# Minibinder design against a Micromonosporaceae DUF2017 protein

A tyrosine on a loop, with acidic residues and leucines nearby, was the landmark of the site on this target, a DUF2017 domain-containing protein from Micromonosporaceae. The binder was a 64-residue minibinder that met the site with two helices.

Target sequence: MTEQPGEFTLFVRDGDQLVGSFAPEYATVLRELVRQSSDVLDHPVDRTDPGLARLFPDVYPDSPGDSAELRRLTESELRSDKLSAARLILDTLPADGGEVRLDDEAASVWLRGLNDIRLLLGSRLEVEADTDLAEELDGEIRRDPSSPRAAQLLAYVVAGEVQDALLVALTGWRY

Starting binder sequence: MDRRERMLERAIDNYEKVKRRYEFYEALMKNNKGDAELNEIIHEVKHELENLKFVVRFLKRMAR

Computed backbone of the complex, before any changes:
Amino acid sequence: MTEQPGEFTLFVRDGDQLVGSFAPEYATVLRELVRQSSDVLDHPVDRTDPGLARLFPDVYPDSPGDSAELRRLTESELRSDKLSAARLILDTLPADGGEVRLDDEAASVWLRGLNDIRLLLGSRLEVEADTDLAEELDGEIRRDPSSPRAAQLLAYVVAGEVQDALLVALTGWRY
Amino acid sequence: MDRRERMLERAIDNYEKVKRRYEFYEALMKNNKGDAELNEIIHEVKHELENLKFVVRFLKRMAR
């Protein structure tokens, strides 16, 4: 992975692939977040958890009976798909960081998996649309650098940065 | 039209509506790269779109 002065690029195109370079600390944070999210997903869906409710949304809000029937039919397969996305991230992101190569399909899977993870963690952190994450993280680190909340905010920021980089790279790549 | 067919038809209609919204925001992003608020909107719309795509695919498979 090569970066130019004054530019940060997590993923660059190399033919039909996106190529990313992850510092070991970045990889550690992201892999742990993905693993923890997989543990949450590997259980029946608790719809009282707002994050899980967003991952398994009602499709027919004006027809609760149809929504419940669709949930009954699809929940196991949807959970399996989400777990498969998490597994693909763990399989393609080296434990000590380094190079990641993703074809278009794998990059789309990463994008979906990171979104799921951010929805879950964002709910736990009570992050809202207008939250200044950098300011919150800096403040928490100054208050207590070993705080569990600081670690979770960092993981949330890292996941968002990767997600944004993939979105930009896929959009520019596809047209 | 039976219940499953109605569910599929509504899911397709919803998918097409959300797809048009996604295309609108995607076009905006090309002119406003790096806008954090726009990126978050796009992630939310894409999440909804991917969920509806899954549902449409699932219901079509069940119909066949």
């Amino acid at each position: 992975m090569t970066e130019q002065p004054g530019e940060f690029t997590l993923f660059v195109r190399d033919g039909d692939q996106l190529v990313g370079s992850f510092a070991p600390e970045y990889a550690t944070v992201l892999r742990e977040l993905v693993r923890q999210s997989s543990d949450v997903l590997d259980h029946p869906v608790d719809r009282t958890d707002p994050g899980l409710a967003r991952l398994f949304p009602d499709v027919y809000p004006d027809s609760p009976g149809d929504s419940a029937e669709l949930r009954r039919l699809t929940e196991s397969e949807l959970r399996s798909d989400k777990l498969s996305a998490a597994r693909l991230i763990l399989d393609t992101l080296p434990a000590d960081g380094g190079e990641v190569r993703l074809d278009d399909e794998a990059a789309s899977v990463w994008l979906r998996g990171l979104n799921d993870i951010r929805l879950l963690l964002g709910s736990r952190l009570e992050v809202e649309a207008d939250t200044d994450l950098a300011e919150e993280l800096d403040g928490e680190i100054r208050r207590d650098p070993s705080s569990p909340r600081a670690a979770q905010l960092l993981a949330y920021v890292v996941a968002g940065e990767v997600q944004d980089a993939l979105l930009v790279a896929l959009t520019g790549w596809r047209y | 039209m039976d219940r499953r067919e109605r569910m599929l038809e509504r899911a397709i209609d919803n998918y097409e509506k959300v797809k048009r919204r996604y295309e609108f925001y995607e076009a905006l992003m090309k002119n406003n790269k790096g806008d954090a608020e726009l990126n978050e909107i796009i992630h939310e719309v894409k999440h909804e779109l991917e969920n509806l795509k899954f549902v449409v695919r699932f219901l079509k498979r069940m119909a066949r």

All structures and binding changes here were computed, and none was measured. Each design was compared with the parent sequence, meaning the best one up to that point. Mutated residues always belonged to the binder.

Design 1. Leucine went in place of Arg3 and arginine in place of Tyr22. Arg3 had bonded to the target's Gly65 backbone and Asp66 and rested on Glu69, while Tyr22 had grazed target Leu167. Against the parent sequence, the variant lost heavily on predicted affinity. It had no reliable pose, though removing a positive charge beside an acidic patch was a plausible cause.

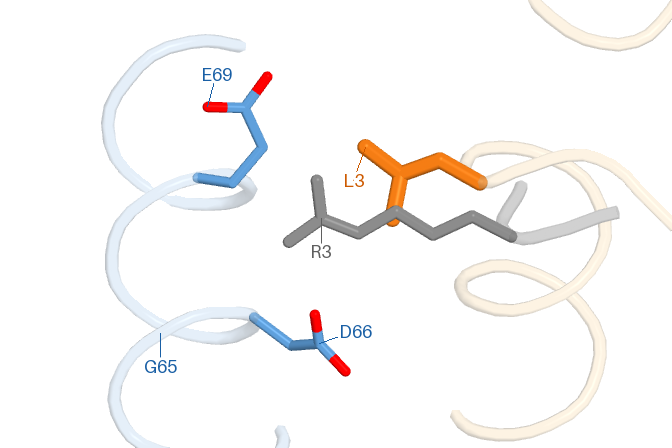
Leucine in place of Arg3 near target Gly65, Asp66 and Glu69, with the old side chain gray, the new one orange and target residues blue. These views use one predicted model apiece and draw its polar contacts as dashes; the discussion ignores those that don't recur across predictions.

Design 2. Arginine went in place of Tyr22, at the edge of target Leu167, and tyrosine in place of Glu40, which had formed a salt bridge with target Arg118. With these mutations, the binder's predicted hold loosened greatly. The model could not place it with confidence. Tyrosine could not have kept the charge pair, but the mutations were not tested separately.

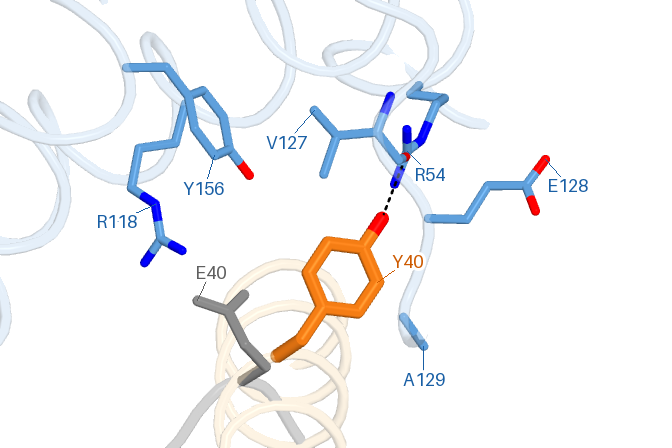
Tyrosine in place of Glu40, with target residues including Arg54, Arg118 and Tyr156.

Design 3. Aspartate went in place of Glu44, which had brushed target Arg54, and glutamine in place of Glu50, which had lain against target Arg112. The modelled interaction was severely undermined. No dependable pose emerged, and the earlier contacts did not explain so large a loss from such mild mutations.

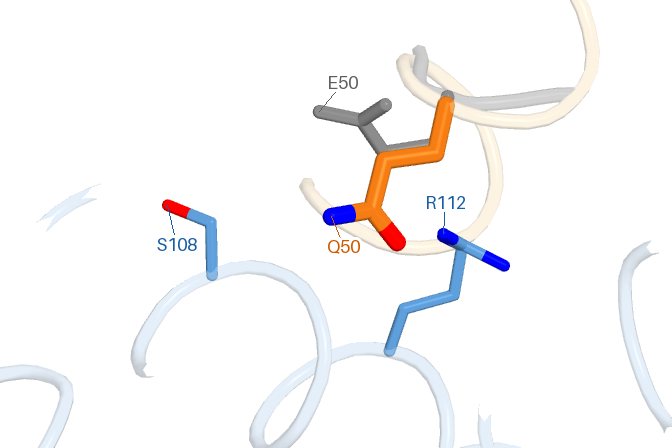
Glutamine in place of Glu50, with target Ser108 and Arg112.

Design 4. Asparagine went in place of both Leu8 and Phe54. Leu8 had only skimmed the target's loop tyrosine, Tyr60, whereas Phe54 had packed against target Thr74, Glu77 and Leu78. The mutations greatly weakened predicted binding and left the pose uncertain. A small polar side chain probably could not cover the surface that the ring had buried.

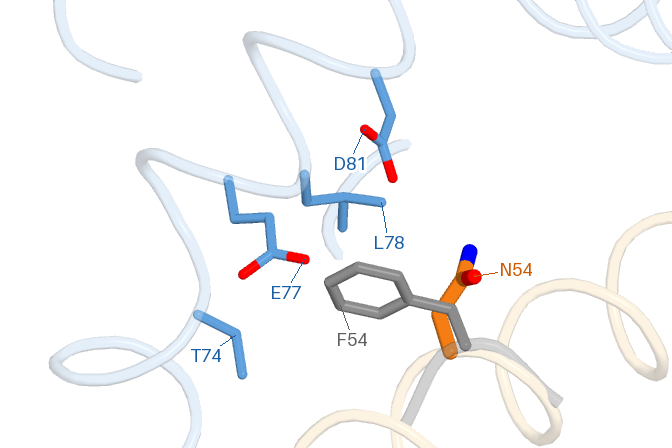
Asparagine in place of Phe54, laid onto the parent's pose, with target Thr74, Glu77, Leu78 and Asp81.

Design 5. Threonine went in place of Arg3, asparagine in place of Arg10 and phenylalanine in place of Met29. Both arginines had paired with target Asp66, and Met29 had touched target Leu167 and Thr171. The variant lost on predicted affinity. Phe29 additionally reached target Val168, but Thr3 and Asn10 made only glancing contacts. The missing salt bridges likely outweighed the added packing.

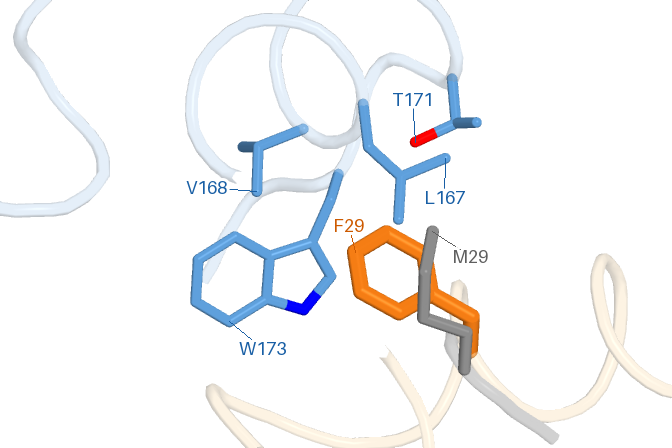
Phenylalanine in place of Met29, with target Leu167, Val168, Thr171 and Trp173.

Design 6. Phenylalanine went in place of Met7, glutamate in place of Ile12 and tryptophan in place of Lys46. Met7 had nestled among target Tyr60, Asp66 and Leu70, Ile12 had no lasting target contact, and Lys46 had grazed target Leu111. The computed hold loosened sharply, with no trustworthy pose. The bulky rings may have fitted poorly, or the new charge may have disturbed the binder's fold.

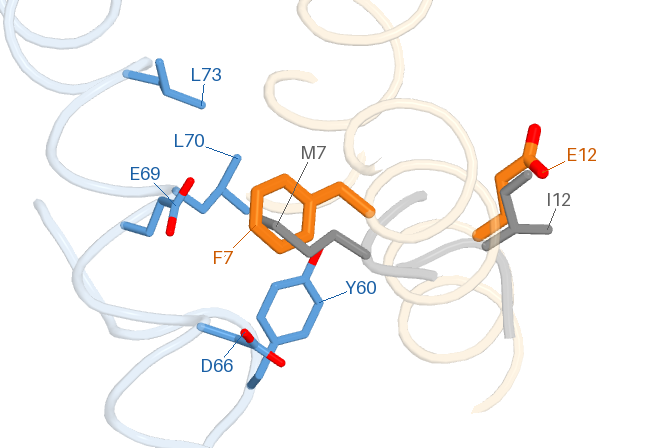
Phenylalanine in place of Met7 and glutamate in place of Ile12, with target Tyr60, Asp66, Glu69, Leu70 and Leu73.

Design 7. Lysine went in place of Ala11, phenylalanine in place of Tyr22 and tyrosine in place of Glu40. The first two had lightly touched target Tyr60 and Leu167 respectively, and Glu40 had paired with target Arg118. The predicted interaction was badly undermined and the pose was unresolved. As in design 2, the lost salt bridge was a suspect, although both designs also changed Tyr22.

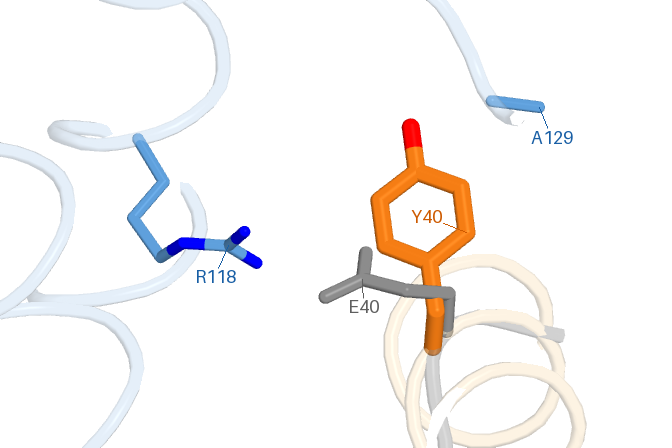
Tyrosine in place of Glu40, laid onto the parent's pose, with target Arg118 and Ala129.

Design 8. Arginine went in place of Lys30 and threonine in place of Glu50, which had rested on target Thr171 and Arg112 respectively. The mutations left predicted binding about unchanged, and the parent sequence was kept. Arg30 sat near the like charge of target Arg174, Thr50 still touched Arg112, and binder Arg4 gained a salt bridge with target Glu69. An acid at position 50 was apparently not essential.

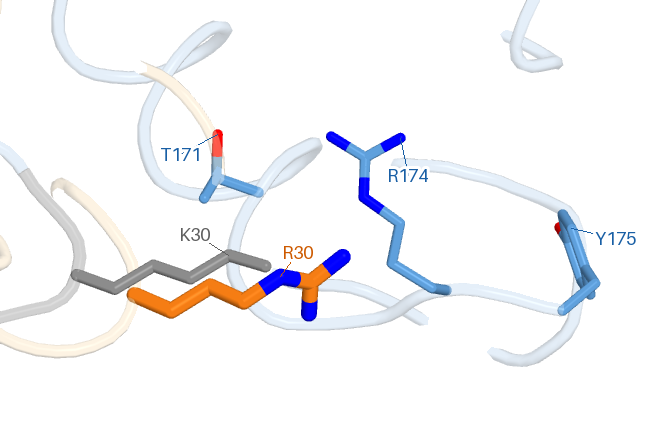
Arginine in place of Lys30, with target Thr171, Arg174 and Tyr175.

Design 9. Proline went in place of Phe54, valine in place of Leu59 and glutamine in place of Arg61. Phe54 had covered target Thr74, Glu77 and Leu78, Leu59 had met target Leu70, and Arg61 had paired with Glu77. The variant lost by a wide margin on predicted affinity and had no credible pose. Besides removing the ring, proline may have distorted the second helix.

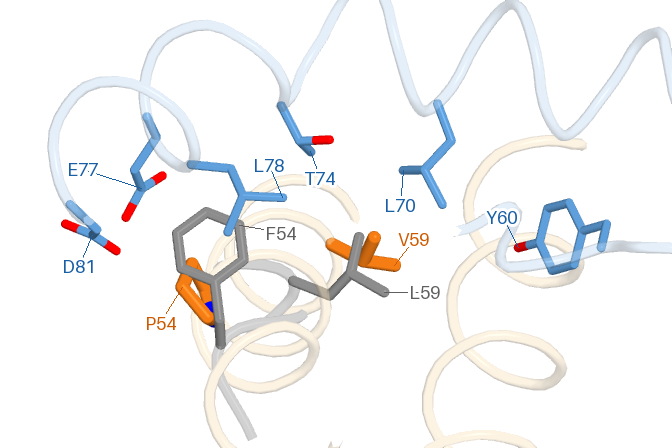
Proline in place of Phe54 and valine in place of Leu59, with target residues including Leu70, Thr74, Glu77 and Leu78.

Design 10. Leucine went in place of Lys46, which had scarcely reached target Leu111, and histidine in place of Asn51, which had lain on target Pro57. The predicted hold tightened, and this design became the parent sequence. Leu46 packed against Leu111 and His51 stayed on Pro57. Binder Glu44 gained a salt bridge with target Arg54, while binder Met29 moved off target Leu167 and Thr171. Better nonpolar packing probably helped, though neither mutation was isolated.

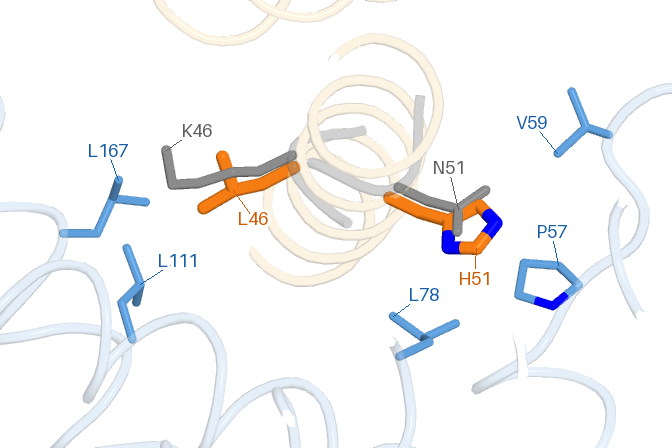
Histidine in place of Asn51 and leucine in place of Lys46, with target residues including Pro57, Val59 and Leu111.

Design 11. Aspartate went in place of Arg3, the partner of target Gly65, Asp66 and Glu69, and isoleucine in place of Val55, which had touched target Leu70. The modelled interaction was undermined. Ile55 extended its packing to target Val59 and Thr74, but Asp3 had no stable contact. An acid facing an acidic patch was the likelier liability.

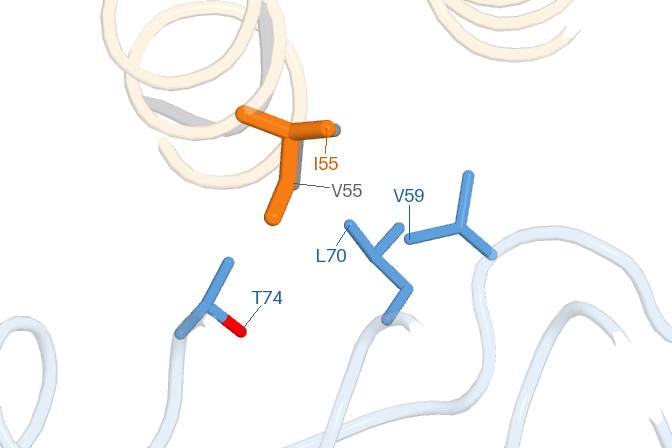
Isoleucine in place of Val55, with target Val59, Leu70 and Thr74.

Design 12. Phenylalanine went in place of Met7 and asparagine in place of Arg10. Both old residues had leaned on target Tyr60, and Arg10 had also paired with target Asp66. The mutations weakened predicted binding greatly. Phe7 kept methionine's contacts and added target Glu69, while Asn10 touched Tyr60 but lost the salt bridge. That loss may have mattered, but the contacts did not fully explain the size of the drop.

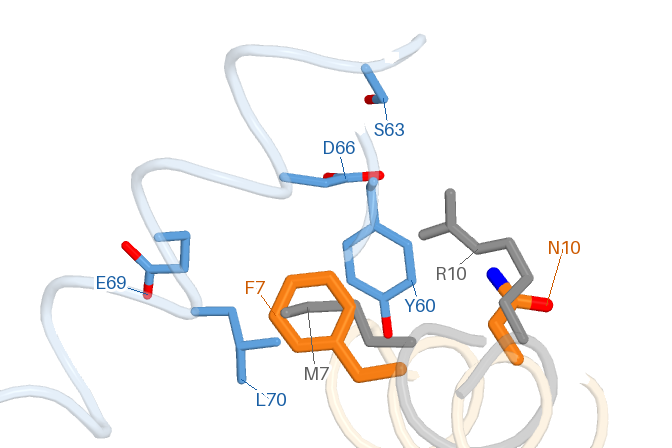
Phenylalanine in place of Met7 and asparagine in place of Arg10, with target Tyr60, Ser63, Asp66, Glu69 and Leu70.

Design 13. Leucine went in place of Ile42, lysine in place of Leu46 and asparagine in place of Phe58. Ile42 had brushed target Leu167, Leu46 had packed on target Leu111, and Phe58 had spanned target Leu73, Thr74 and Glu77. The variant lost on predicted affinity. Leu42 sat more firmly on Leu167, but Lys46 hardly reached Leu111 and Asn58 kept only Thr74. Reduced nonpolar packing was the likely cost.

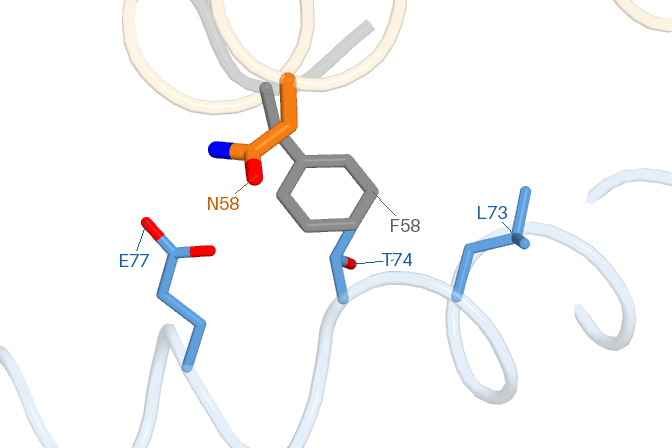
Asparagine in place of Phe58, with target Leu73, Thr74 and Glu77.

Design 14. Glutamine went in place of Ala11, at the fringe of target Tyr60, with asparagine in place of Phe58 and isoleucine in place of Arg61. Phe58 had lain across target Leu73, Thr74 and Glu77, and Arg61 had paired with Glu77. The expected hold loosened drastically, and no pose was convincing. Losing both ring and charge probably left this end of the helix poorly anchored.

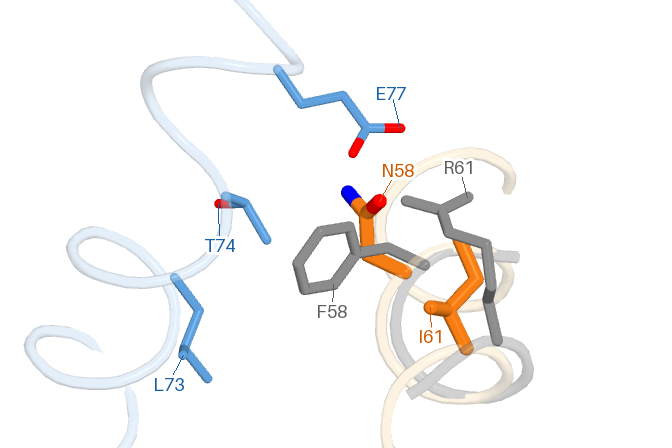
Asparagine in place of Phe58 and isoleucine in place of Arg61, laid onto the parent's pose, with target Leu73, Thr74 and Glu77.

Design 15. Glutamine went in place of Glu26, arginine in place of Glu50 and leucine in place of Phe58. These had respectively grazed target Thr171, touched target Arg112 and covered target Leu73, Thr74 and Glu77. The predicted interaction was severely undermined. Arg50 lay against target Leu111 and Arg112, and Leu58 reached only Thr74. Like charges may have repelled, and leucine seemed too small to stand in for the ring.

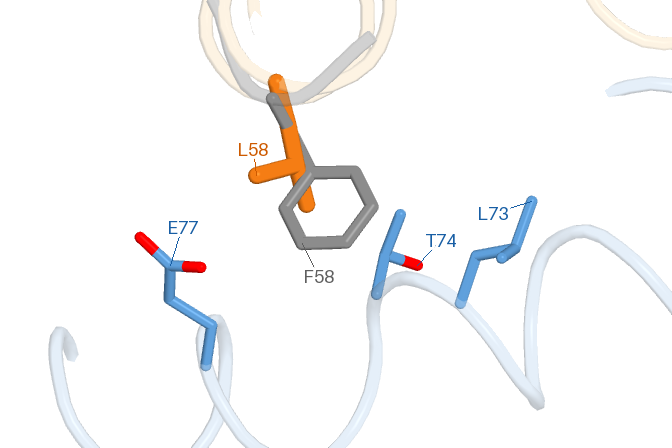
Leucine in place of Phe58, with target Leu73, Thr74 and Glu77.

Design 16. Tryptophan went in place of Arg4 and glutamine in place of His43. Arg4 had paired with target Glu69 and touched Leu73, close to Arg72. His43 had hydrogen bonded to target Asn115 and Asp164 and packed on Gln163 and Leu167. The mutations weakened predicted binding. Trp4 kept only Leu73. Gln43 retained the backbone bond to Asn115 but turned toward target Arg118 and Leu119. Either the lost salt bridge or the vacated patch could have been responsible.

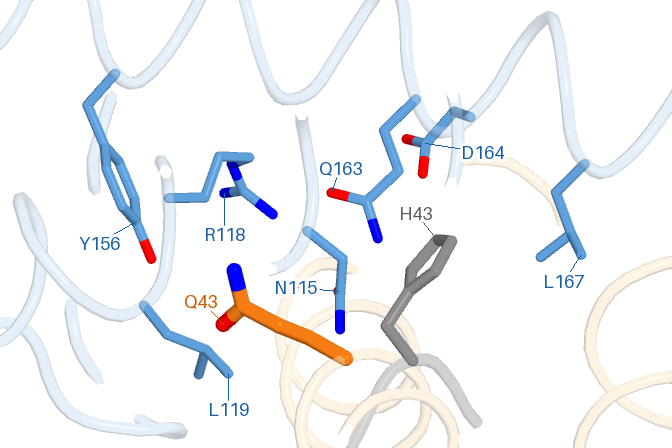
Glutamine in place of His43, with target residues including Asn115, Arg118, Gln163, Asp164 and Leu167.

Design 17. Arginine went in place of Met7, and phenylalanine in place of both Leu8 and Leu46. Met7 had packed among target Tyr60, Asp66 and Leu70, Leu8 had skimmed Tyr60, and Leu46 had met target Leu111. The variant lost on predicted affinity. Arg7 paired with target Glu69 but left Leu70, Phe8 made no lasting contact, and Phe46 touched Leu111 and target Arg112. The new salt bridge perhaps failed to repay methionine's packing.

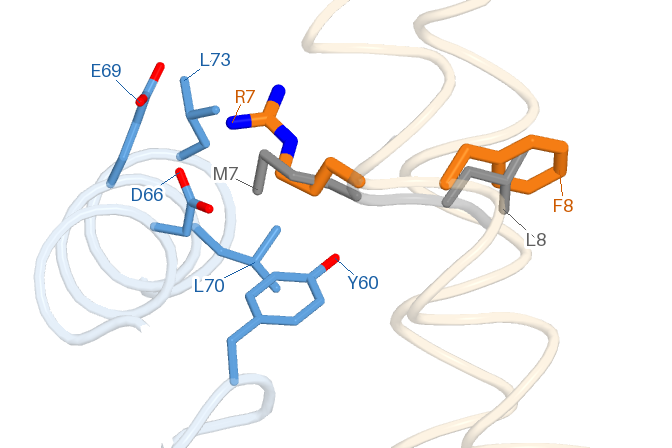
Arginine in place of Met7 and phenylalanine in place of Leu8, with target Tyr60, Asp66, Glu69, Leu70 and Leu73.

Design 18. Leucine went in place of Met29, tyrosine in place of His43 and aspartate in place of Glu50. Met29 had rested on target Trp173 and Tyr175, His43 on target Asn115, Gln163, Asp164 and Leu167, and Glu50 on target Arg112. The predicted hold tightened, making this the parent sequence. Leu29 packed on target Leu167 and Thr171. Tyr43 kept histidine's contacts and added hydrogen bonds to the backbone of Gln163 and Asp164, and Asp50 formed a salt bridge with Arg112. Any of these could have contributed.

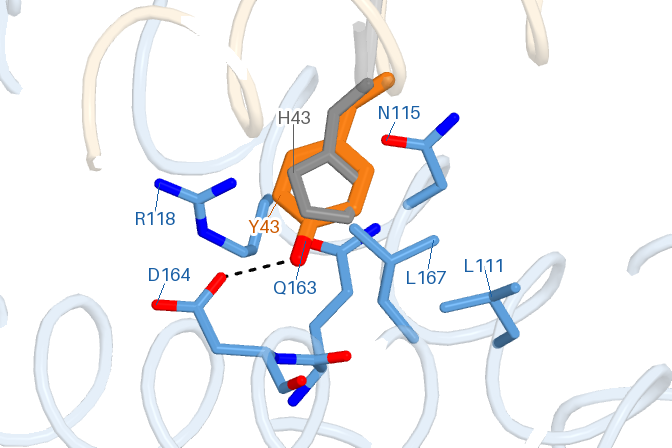
Tyrosine in place of His43, with target residues including Asn115, Gln163, Asp164 and Leu167.

Design 19. Tyrosine went in place of Met7, phenylalanine in place of His51 and tryptophan in place of Phe54. Met7 had packed among target Tyr60, Asp66 and Leu70, His51 had bonded to the target's Pro57 backbone, and Phe54 had covered target Thr74, Glu77 and Leu78. The modelled interaction was undermined. Tyr7 bonded to target Asp66 and Glu69 but left Leu70, Phe51 traded its hydrogen bond for wider packing, and Trp54 bonded to target Asp81. The pose shifted, suggesting that the larger rings together displaced the binder.

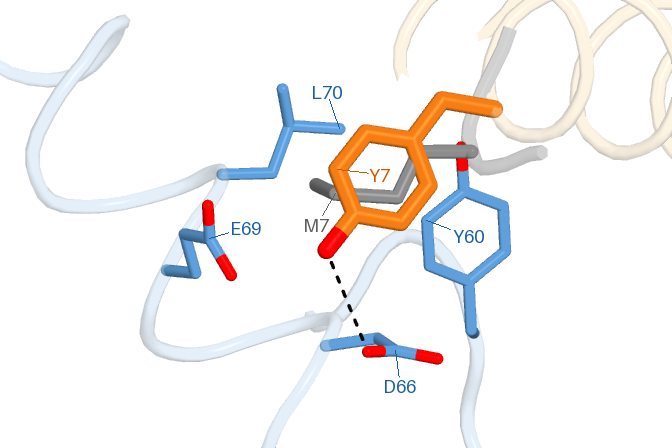
Tyrosine in place of Met7, with target Tyr60, Asp66, Glu69 and Leu70.

Design 18 was the best overall, with a confidently modelled interface and far stronger predicted binding than the start. It carried Leu46 and His51 from design 10, together with Leu29, Tyr43 and Asp50.

Final binder sequence: MDRRERMLERAIDNYEKVKRRYEFYEALLKNNKGDAELNEIIYEVLHELDHLKFVVRFLKRMAR

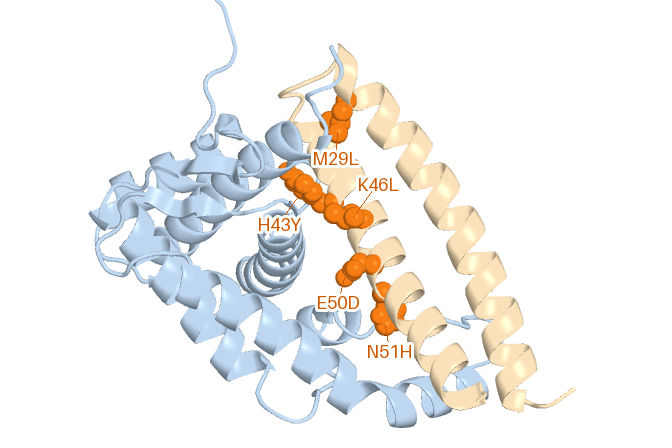
The whole final complex, with the target pale blue, the binder pale orange and side chains that differ from the start as orange spheres.

Because mutations always came in groups, the preferences of single positions remained inferences. On the binder's first helix, the predictions favored arginines at 3, 4 and 10 facing target Asp66 and Glu69, flexible methionine at 7 between target Tyr60 and Leu70, and leucine at 29 on target Leu167 and Thr171.

On the second helix, they favored tyrosine at 43 to pack and hydrogen bond around target Gln163 and Asp164, leucine at 46 on target Leu111, and histidine at 51 on target Pro57. Acids at 40, 44 and 50 complemented target Arg118, Arg54 and Arg112. Phenylalanines at 54 and 58 covered the target helix from Leu73 to Leu78, with binder Arg61 pairing with target Glu77.

The predictions argued against removing the arginines at the acidic patch, placing a ring or charge at 7 or a ring at 40, setting a positive charge opposite target Arg112, and shrinking either phenylalanine. Extra bulk and added contacts did not reliably improve predicted binding.